Designing a nanobody against a phage tail collar domain-containing protein

The target is a phage tail collar domain-containing protein from Alphaproteobacteria: MTNAIIRAAALALALGAFPGAPASAQEDYLGKVITVAANFCPRGTLPADGRLLPIAQYTALFSLLGTQYGGDGRTTFSLPDLAGATASANGRALKHCVVGEGIYPSRS

The starting binder is this nanobody, numbered sequentially and not by an antibody scheme: QLQLVESGGGLVQAGGSLRLSCTASGSRFIMGWFRQGPGKEREFVAVISDDGSRTYYVDSVKGRFTISRDNAKNTLYLQMNSLKSEDTAVYYCAAINRYSSTVDYWGKGTRVTVSS

The two are predicted to dock like this:
Amino acid sequence: MTNAIIRAAALALALGAFPGAPASAQEDYLGKVITVAANFCPRGTLPADGRLLPIAQYTALFSLLGTQYGGDGRTTFSLPDLAGATASANGRALKHCVVGEGIYPSRS
Amino acid sequence: QLQLVESGGGLVQAGGSLRLSCTASGSRFIMGWFRQGPGKEREFVAVISDDGSRTYYVDSVKGRFTISRDNAKNTLYLQMNSLKSEDTAVYYCAAINRYSSTVDYWGKGTRVTVSS
């Protein structure tokens, strides 16, 4: 009884005091443009290089961007092309990426 | 697992109207309509945000089609007016993940045939 109660109380305190990991991880808004020092875009982001994307694979992003950067608006749309607006550091261009997986933004 | 059930398709004369419905149980998605005509790839028609405040249409249907949703009934609609023969297709309801942008669930489709 005593050893089992002590072990159960310790487990209950550990489980009950911390209901789960906080959701404090950095979450970006879908369609946000980020600038990174790496020579590649992180998972969940896409290079801002004017590429065509299939609407069926990026429908939520398409609902935000439309065809303002190109595409036919039926099966494809384009990302912005920011290669010419790239910030430079030590003779190397930084990379711009569009968030392709993220929080769907609301208008006020 | 979400199941999407479309209805309202059929045969209609050019210039006529149809209203498509799609029921989706117990979820909040960005919702859309796609269509696939004979010998063509599936193409975008319209999309509506999860709260209904934003819509976007393919240019060929602007002014003729209206997407709407009733979140209390978990139902998506497509009102199709002034139908043309080029609107002949199988119409698919789509539930779009608002975080990943991908279509998570497709409906089985409902056939629309516009006769001239």
């Amino acid at each position: 009884m005593t050893n089992a109660i002590i072990r159960a109380a310790a487990l209950a305190l550990a489980l009950g005091a911390f209901p789960g990991a906080p959701a404090s991880a950095q979450e970006d808004y879908l369609g946000k443009v980020i600038t990174v020092a790496a020579n590649f875009c992180p998972r969940g982001t896409l290079p801002a290089d004017g590429r065509l994307l299939p609407i069926a694979q990026y429908t939520a992003l398409f609902s935000l961007l439309g065809t303002q950067y190109g595409g036919d608006g039926r099966t494809t749309f384009s990302l912005p092309d920011l290669a010419g607006a790239t910030a430079s550091a030590n003779g190397r261009a930084l990379k711009h990426c569009v968030v392709g997986e993220g929080i769907y933004p609301s208008r006020s | 697992q979400l199941q999407l059930v479309e209805s309202g398709g059929g045969l209609v004369q050019a210039g006529g109207s149809l209203r498509l419905s799609c029921t989706a149980s117990g979820s909040r998605f960005i919702m859309g309509w796609f269509r696939q005509g004979p010998g063509k790839e599936r193409e975008f028609v319209a999309v509506i945000s999860d709260d209904g405040s934003r819509t976007y249409y393919v240019d060929s249907v602007k002014g003729r089609f209206t997407i709407s949703r009733d979140n209390a009934k978990n139902t998506l609609y497509l009102q199709m007016n002034s139908l043309k023969s080029e609107d002949t297709a199988v119409y698919y309801c789509a539930a779009i993940n608002r975080y990943s942008s991908t279509v998570d669930y497709w409906g089985k489709g409902t056939r629309v045939t516009v006769s001239s």

Every structure and binding outcome described here comes from prediction, and none has been measured.

The starting nanobody serves as the baseline until a variant outranks it. The first substitution, Val103Ile, enlarges a binder residue that only grazes target Ala56 and Thr59. The variant ranks far lower, and the nanobody can no longer be placed on the target with confidence. Such light contacts do not explain why one extra carbon costs so much.

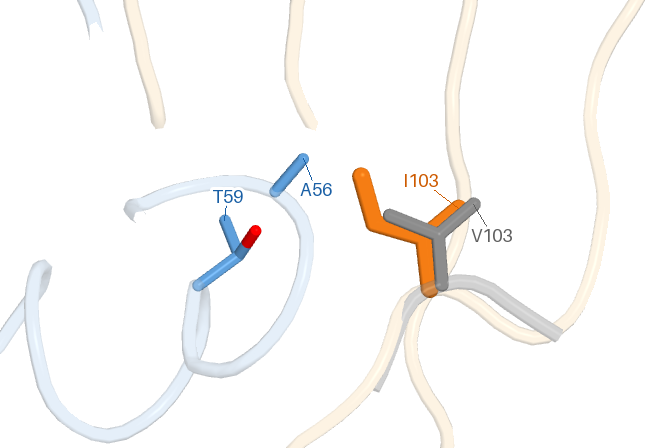
Val103Ile is shown beside target Ala56 and Thr59, with the old side chain in gray, the new one in orange and target residues in blue. In every panel, a dashed line is a polar contact in that particular model; the text counts only contacts that most of the models share.

Ile30Ala shortens a binder side chain that rests against target Ala60 and Tyr104. The substitution is predicted to diminish binding sharply. No reliable complex emerges, plausibly because a lone methyl group cannot fill the nonpolar space between those two target residues.

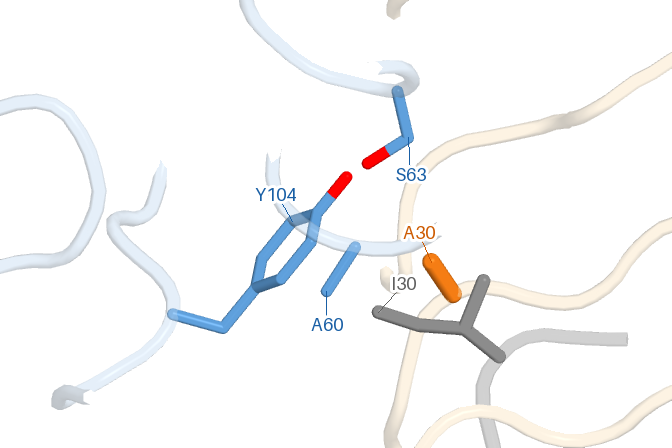
Ile30Ala is shown with target Ala60, Ser63 and Tyr104.

Ile30Tyr puts an aromatic ring at the same position, where isoleucine meets target Ala60 and Tyr104. This variant is far inferior by the score, and its placement is uncertain. A ring might seem a natural partner for the target tyrosine, but it is probably too large and rigid for the available space.

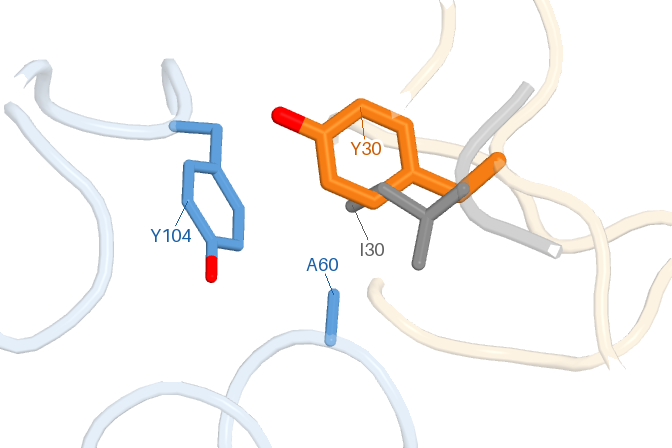
Ile30Tyr is shown with target Ala60 and Tyr104.

Binder Ile96 lies against Thr59 and Ala60 in a helical stretch of the target, and Ile96Phe exchanges its branched side chain for a flat ring. The variant ranks far below the baseline, with no dependable binding geometry. The two target side chains are short, so the binder likely approaches the helix too closely to accommodate phenylalanine.

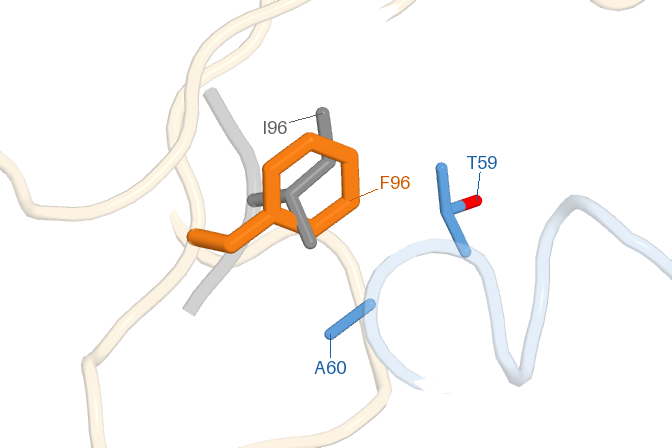
Ile96Phe is shown with target Thr59 and Ala60.

Ser101Thr adds a methyl group to a binder serine that nestles against target Tyr58 and Ala60. The serine's backbone hydrogen-bonds to the backbone of target Thr59 and Ala60, and its hydroxyl to the backbone of Leu61. Predicted binding falls steeply, and the complex becomes uncertain. Threonine retains the hydroxyl, so the likely difficulty is its branch, which could crowd the helix and misalign the hydrogen bonds.

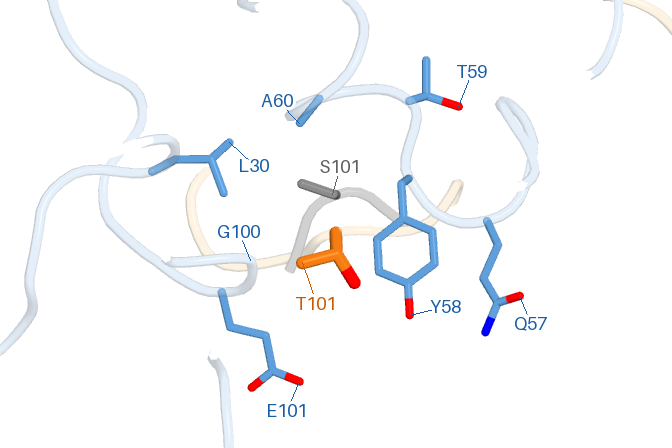
Ser101Thr is shown among target residues including Gln57, Tyr58, Thr59 and Ala60.

Arg54Phe replaces a binder arginine that touches target Leu64, hydrogen-bonds to the backbone of target Ser63 and sits near the like charge of target Arg107. The variant ranks about level with the baseline and is not carried forward. The new ring lies against target Ser63 and Arg107. Elsewhere, binder Glu41 and Tyr99 gain hydrogen bonds, while binder Tyr56 loses one and some packing shifts. Relief of charge repulsion may roughly offset the interactions given up.

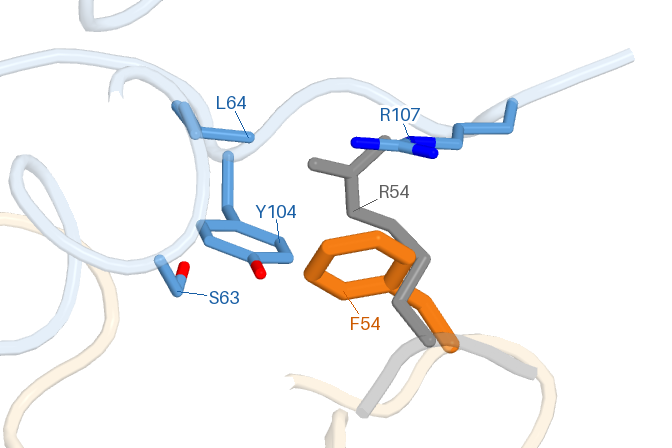
Arg54Phe is shown with target Ser63, Leu64, Tyr104 and Arg107.

Asn97Pro alters a residue in the nanobody's third binding loop that makes only glancing contact with target Ala60. The result is far inferior by the score, and no trustworthy arrangement of the two chains is found. Proline restricts the backbone and removes its amide hydrogen, so it may distort the loop that presents binder Tyr99 and Ser101.

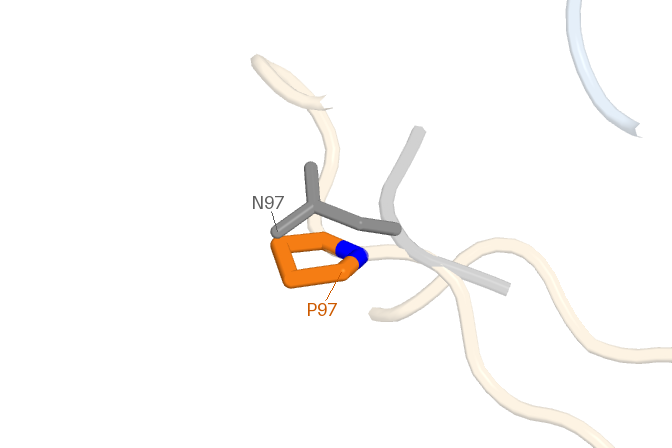
Asn97Pro is shown with no target residue close enough to be drawn.

Thr102Leu/Val103Ile changes two neighboring binder residues, of which Thr102 brushes target Gln57 and Val103 brushes target Ala56 and Thr59. The pair ranks lower than the baseline. Leu102 finds no consistent partner, and Ile103 touches the target as lightly as valine does. Binder Val47 gains contact with target Thr59, but binder Glu43 and Phe44 lose their packing against target Arg74, and binder Tyr56 loses its hydrogen bond to target Thr67. These distant changes suggest a shift in how the nanobody sits, though they do not explain why the pair costs less than Val103Ile alone.

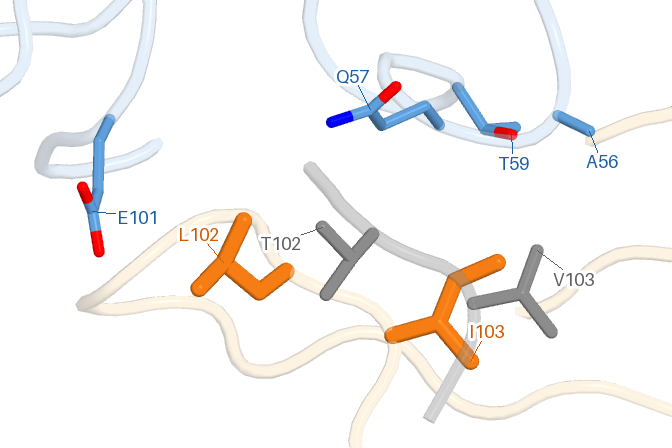
Thr102Leu/Val103Ile is shown with target Ala56, Gln57, Thr59 and Glu101.

Asp50Glu lengthens an acidic binder residue that has no persistent contact with the target. It is predicted to diminish binding, and it leaves the nanobody's position in doubt. The contacts offer no explanation, although the shorter aspartate may help to shape its own loop.

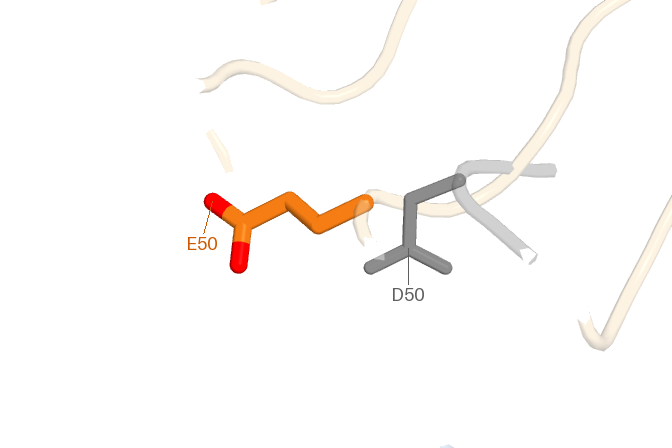
Asp50Glu is shown with no target residue near enough to appear.

Binder Tyr56 lies against target Phe62 and Gly66 and hydrogen-bonds to target Thr67, and Tyr56Asp replaces it with a short acidic side chain. The variant is inferior by the score. Aspartate merely skims target Ser63, and binder Arg98 also loses contact with target Tyr104. A broad ring can cover both an aromatic neighbor and the exposed backbone of a glycine, a job for which a small carboxylate is probably ill suited.

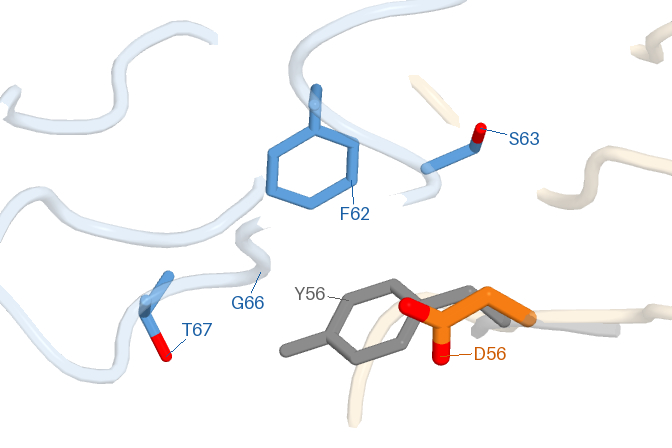
Tyr56Asp is shown with target Phe62, Ser63, Gly66 and Thr67.

Tyr99Arg/Thr102Arg places two positive charges in the third binding loop. Binder Tyr99 touches target Gly102 and Ile103 and shares a backbone hydrogen bond with that glycine, while binder Thr102 just reaches target Gln57. The pair is predicted to boost binding and becomes the baseline. Arg99 keeps the backbone bond and forms a salt bridge with target Glu27, and Arg102 settles against target Gln57. Charge complementarity and longer reach are both plausible contributors, but this comparison cannot divide the credit between the substitutions.

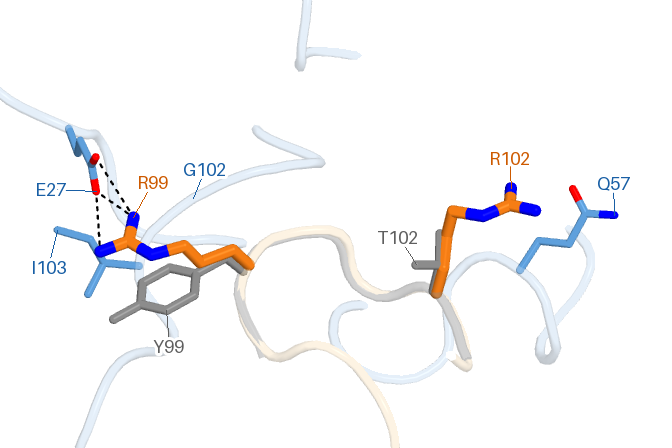
Tyr99Arg/Thr102Arg is shown with target Glu27, Gln57, Gly102 and Ile103.

Between these arginines, Ser100Thr adds a methyl group to a binder serine in light contact with target Gln57, Gly100 and Glu101. The variant ranks higher, so Thr100 joins the baseline. Its own contacts remain just as light, but binder Arg99 now lies snugly against target Gly102. The benefit may therefore be indirect, with the branched threonine steadying the loop in a shape that suits its neighbor.

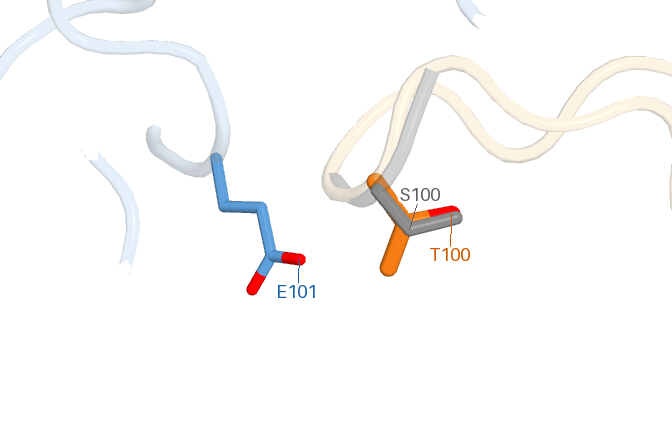
Ser100Thr is shown with target Glu101.

Arg98Lys exchanges one long, positive side chain for another where the binder leans on target Tyr104. Predicted binding is essentially unchanged, and the baseline keeps Arg98. Lysine touches the same tyrosine, which suggests that this contact does not require arginine's guanidinium group.

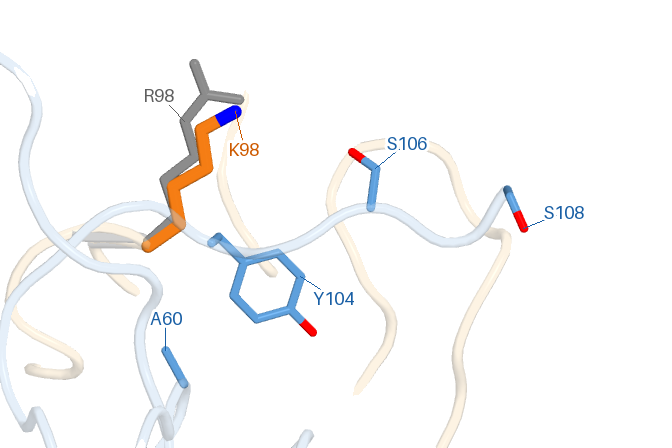
Arg98Lys is shown with target Ala60, Tyr104, Ser106 and Ser108.

Val103Arg introduces a long, charged side chain where the binder valine lightly touches target Ala56 and Thr59. The variant ranks lower. Arg103 finds no lasting partner, and the loop's backbone bond to target Gly102 passes from binder Arg99 to Thr100. Binder Arg98 gains a backbone bond to target Tyr104 and binder Phe34 reaches target Thr59, but Arg99 no longer rests on the glycine and binder Ile30 parts from target Ala60. The loop appears to slip along the target into an arrangement whose new contacts do not repay the losses.

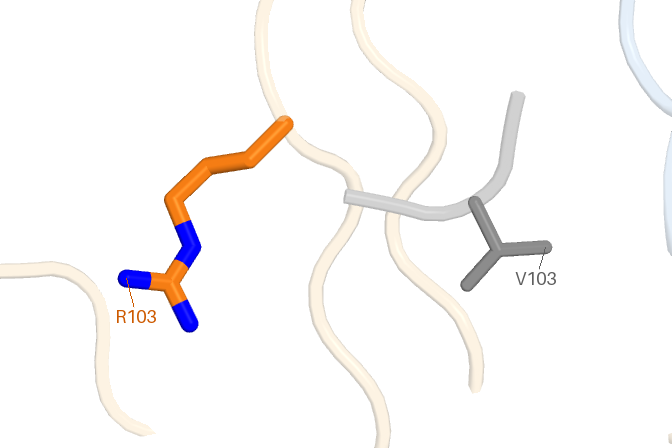
Val103Arg is shown with the old binder laid onto the new pose and no target residue close enough to be drawn.

Ile30Thr keeps the branching of the binder isoleucine that contacts target Ala60 and Tyr104, but makes the side chain shorter and more polar. It is predicted to diminish binding greatly, and no convincing complex forms. As with alanine, too little nonpolar surface probably remains, and the hydroxyl may be costly to bury.

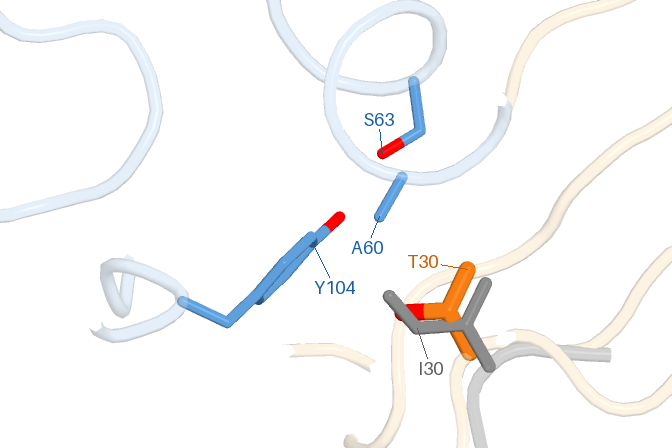
Ile30Thr is shown with target Ala60, Ser63 and Tyr104.

Ser101Lys replaces the binder serine that, in this baseline, touches target Tyr58 and Ala60 and hydrogen-bonds to the target backbone at Thr59 and Leu61. The variant ranks far lower and cannot be positioned reliably. Together with the threonine result, this points to a tight site that has room for a small hydroxyl-bearing side chain and little more.

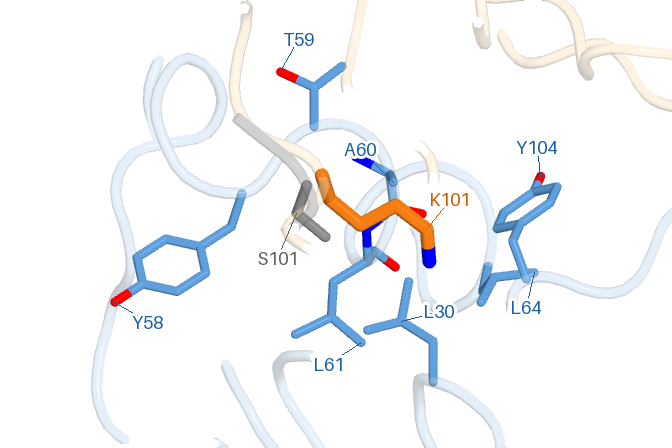
Ser101Lys is shown laid onto the earlier design's pose, among target residues including Tyr58, Thr59, Ala60 and Leu61.

Arg99Asn puts a short, neutral amide in place of the binder arginine that pairs with target Glu27 and both touches and hydrogen-bonds to target Gly102. The variant is far inferior by the score. Asparagine keeps the backbone bond and adds a side-chain hydrogen bond to the same glycine, but the salt bridge and the packing disappear. Because only position 99 changes, this comparison shows that Arg99 matters in the present baseline, most likely through its charge and reach.

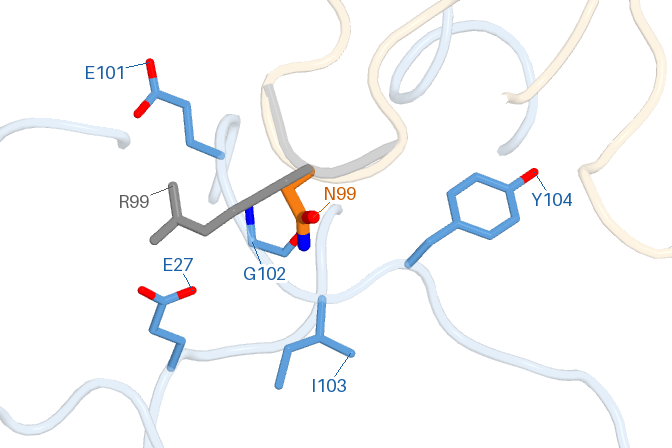
Arg99Asn is shown with target Glu27, Glu101, Gly102, Ile103 and Tyr104.

Ile30Leu moves the branch point of the binder side chain that meets target Ala60 and Tyr104, leaving its size unchanged. The substitution is predicted to boost binding and is carried forward. Leucine keeps both partners, while binder Val103 gains a backbone hydrogen bond to target Ala56 and binder Arg98 loses contact with target Tyr104. Given the results for alanine, threonine and tyrosine, the site seems to need a medium-sized aliphatic residue, and leucine's shape may let the nearby loop settle more favorably.

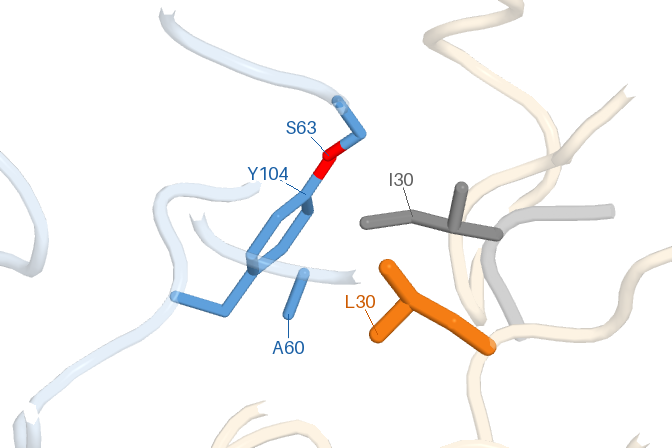
Ile30Leu is shown with target Ala60, Ser63 and Tyr104.

The best design overall is Ile30Leu/Tyr99Arg/Ser100Thr/Thr102Arg, which ranks far higher than the starting nanobody and has a confidently predicted interface. Its sequence is: QLQLVESGGGLVQAGGSLRLSCTASGSRFLMGWFRQGPGKEREFVAVISDDGSRTYYVDSVKGRFTISRDNAKNTLYLQMNSLKSEDTAVYYCAAINRRTSRVDYWGKGTRVTVSS

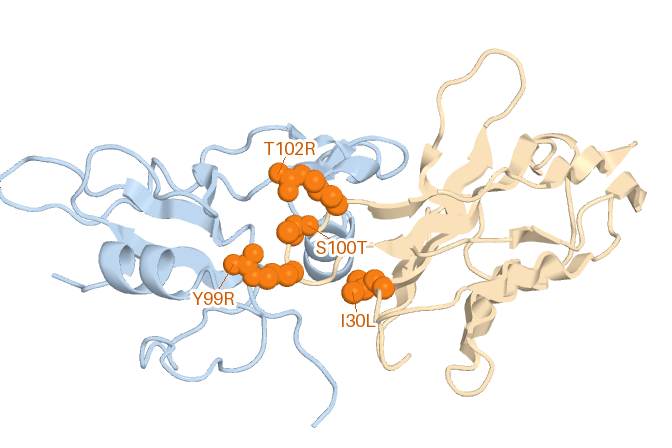
The whole final complex is shown with the target in pale blue, the binder in pale orange and the side chains that differ from the start as orange spheres.

The predictions favor a binder that fits closely around target Thr59 and Ala60. Binder position 30 calls for a medium-sized aliphatic side chain spanning target Ala60 and Tyr104, with leucine preferred to isoleucine. Position 96 favors isoleucine over phenylalanine, and position 101 favors serine, which is small enough to hydrogen-bond to the helix backbone. Position 99 favors a long, positive side chain near the target's acidic residues. In the final model its salt bridge is to target Glu101 instead of Glu27, so the exact partner is uncertain. Threonine is preferred at binder position 100 and valine at 103, while Arg102 contacts target Gln57 but is never tested alone.

Beyond this center, the predictions favor keeping the ring of binder Tyr56 against target Phe62 and Gly66. Binder Phe34 and Phe44 together cover target Ile55, Ala56 and Phe62, and binder Glu43 pairs with target Arg74, although no variant probes these three binder residues. Binder positions 54 and 98 each tolerate the one alternative tried. The changes to avoid are added bulk at 96, 101 or 103, a small, polar or aromatic residue at 30, proline at 97, glutamate at 50, and short polar replacements for Tyr56 or Arg99.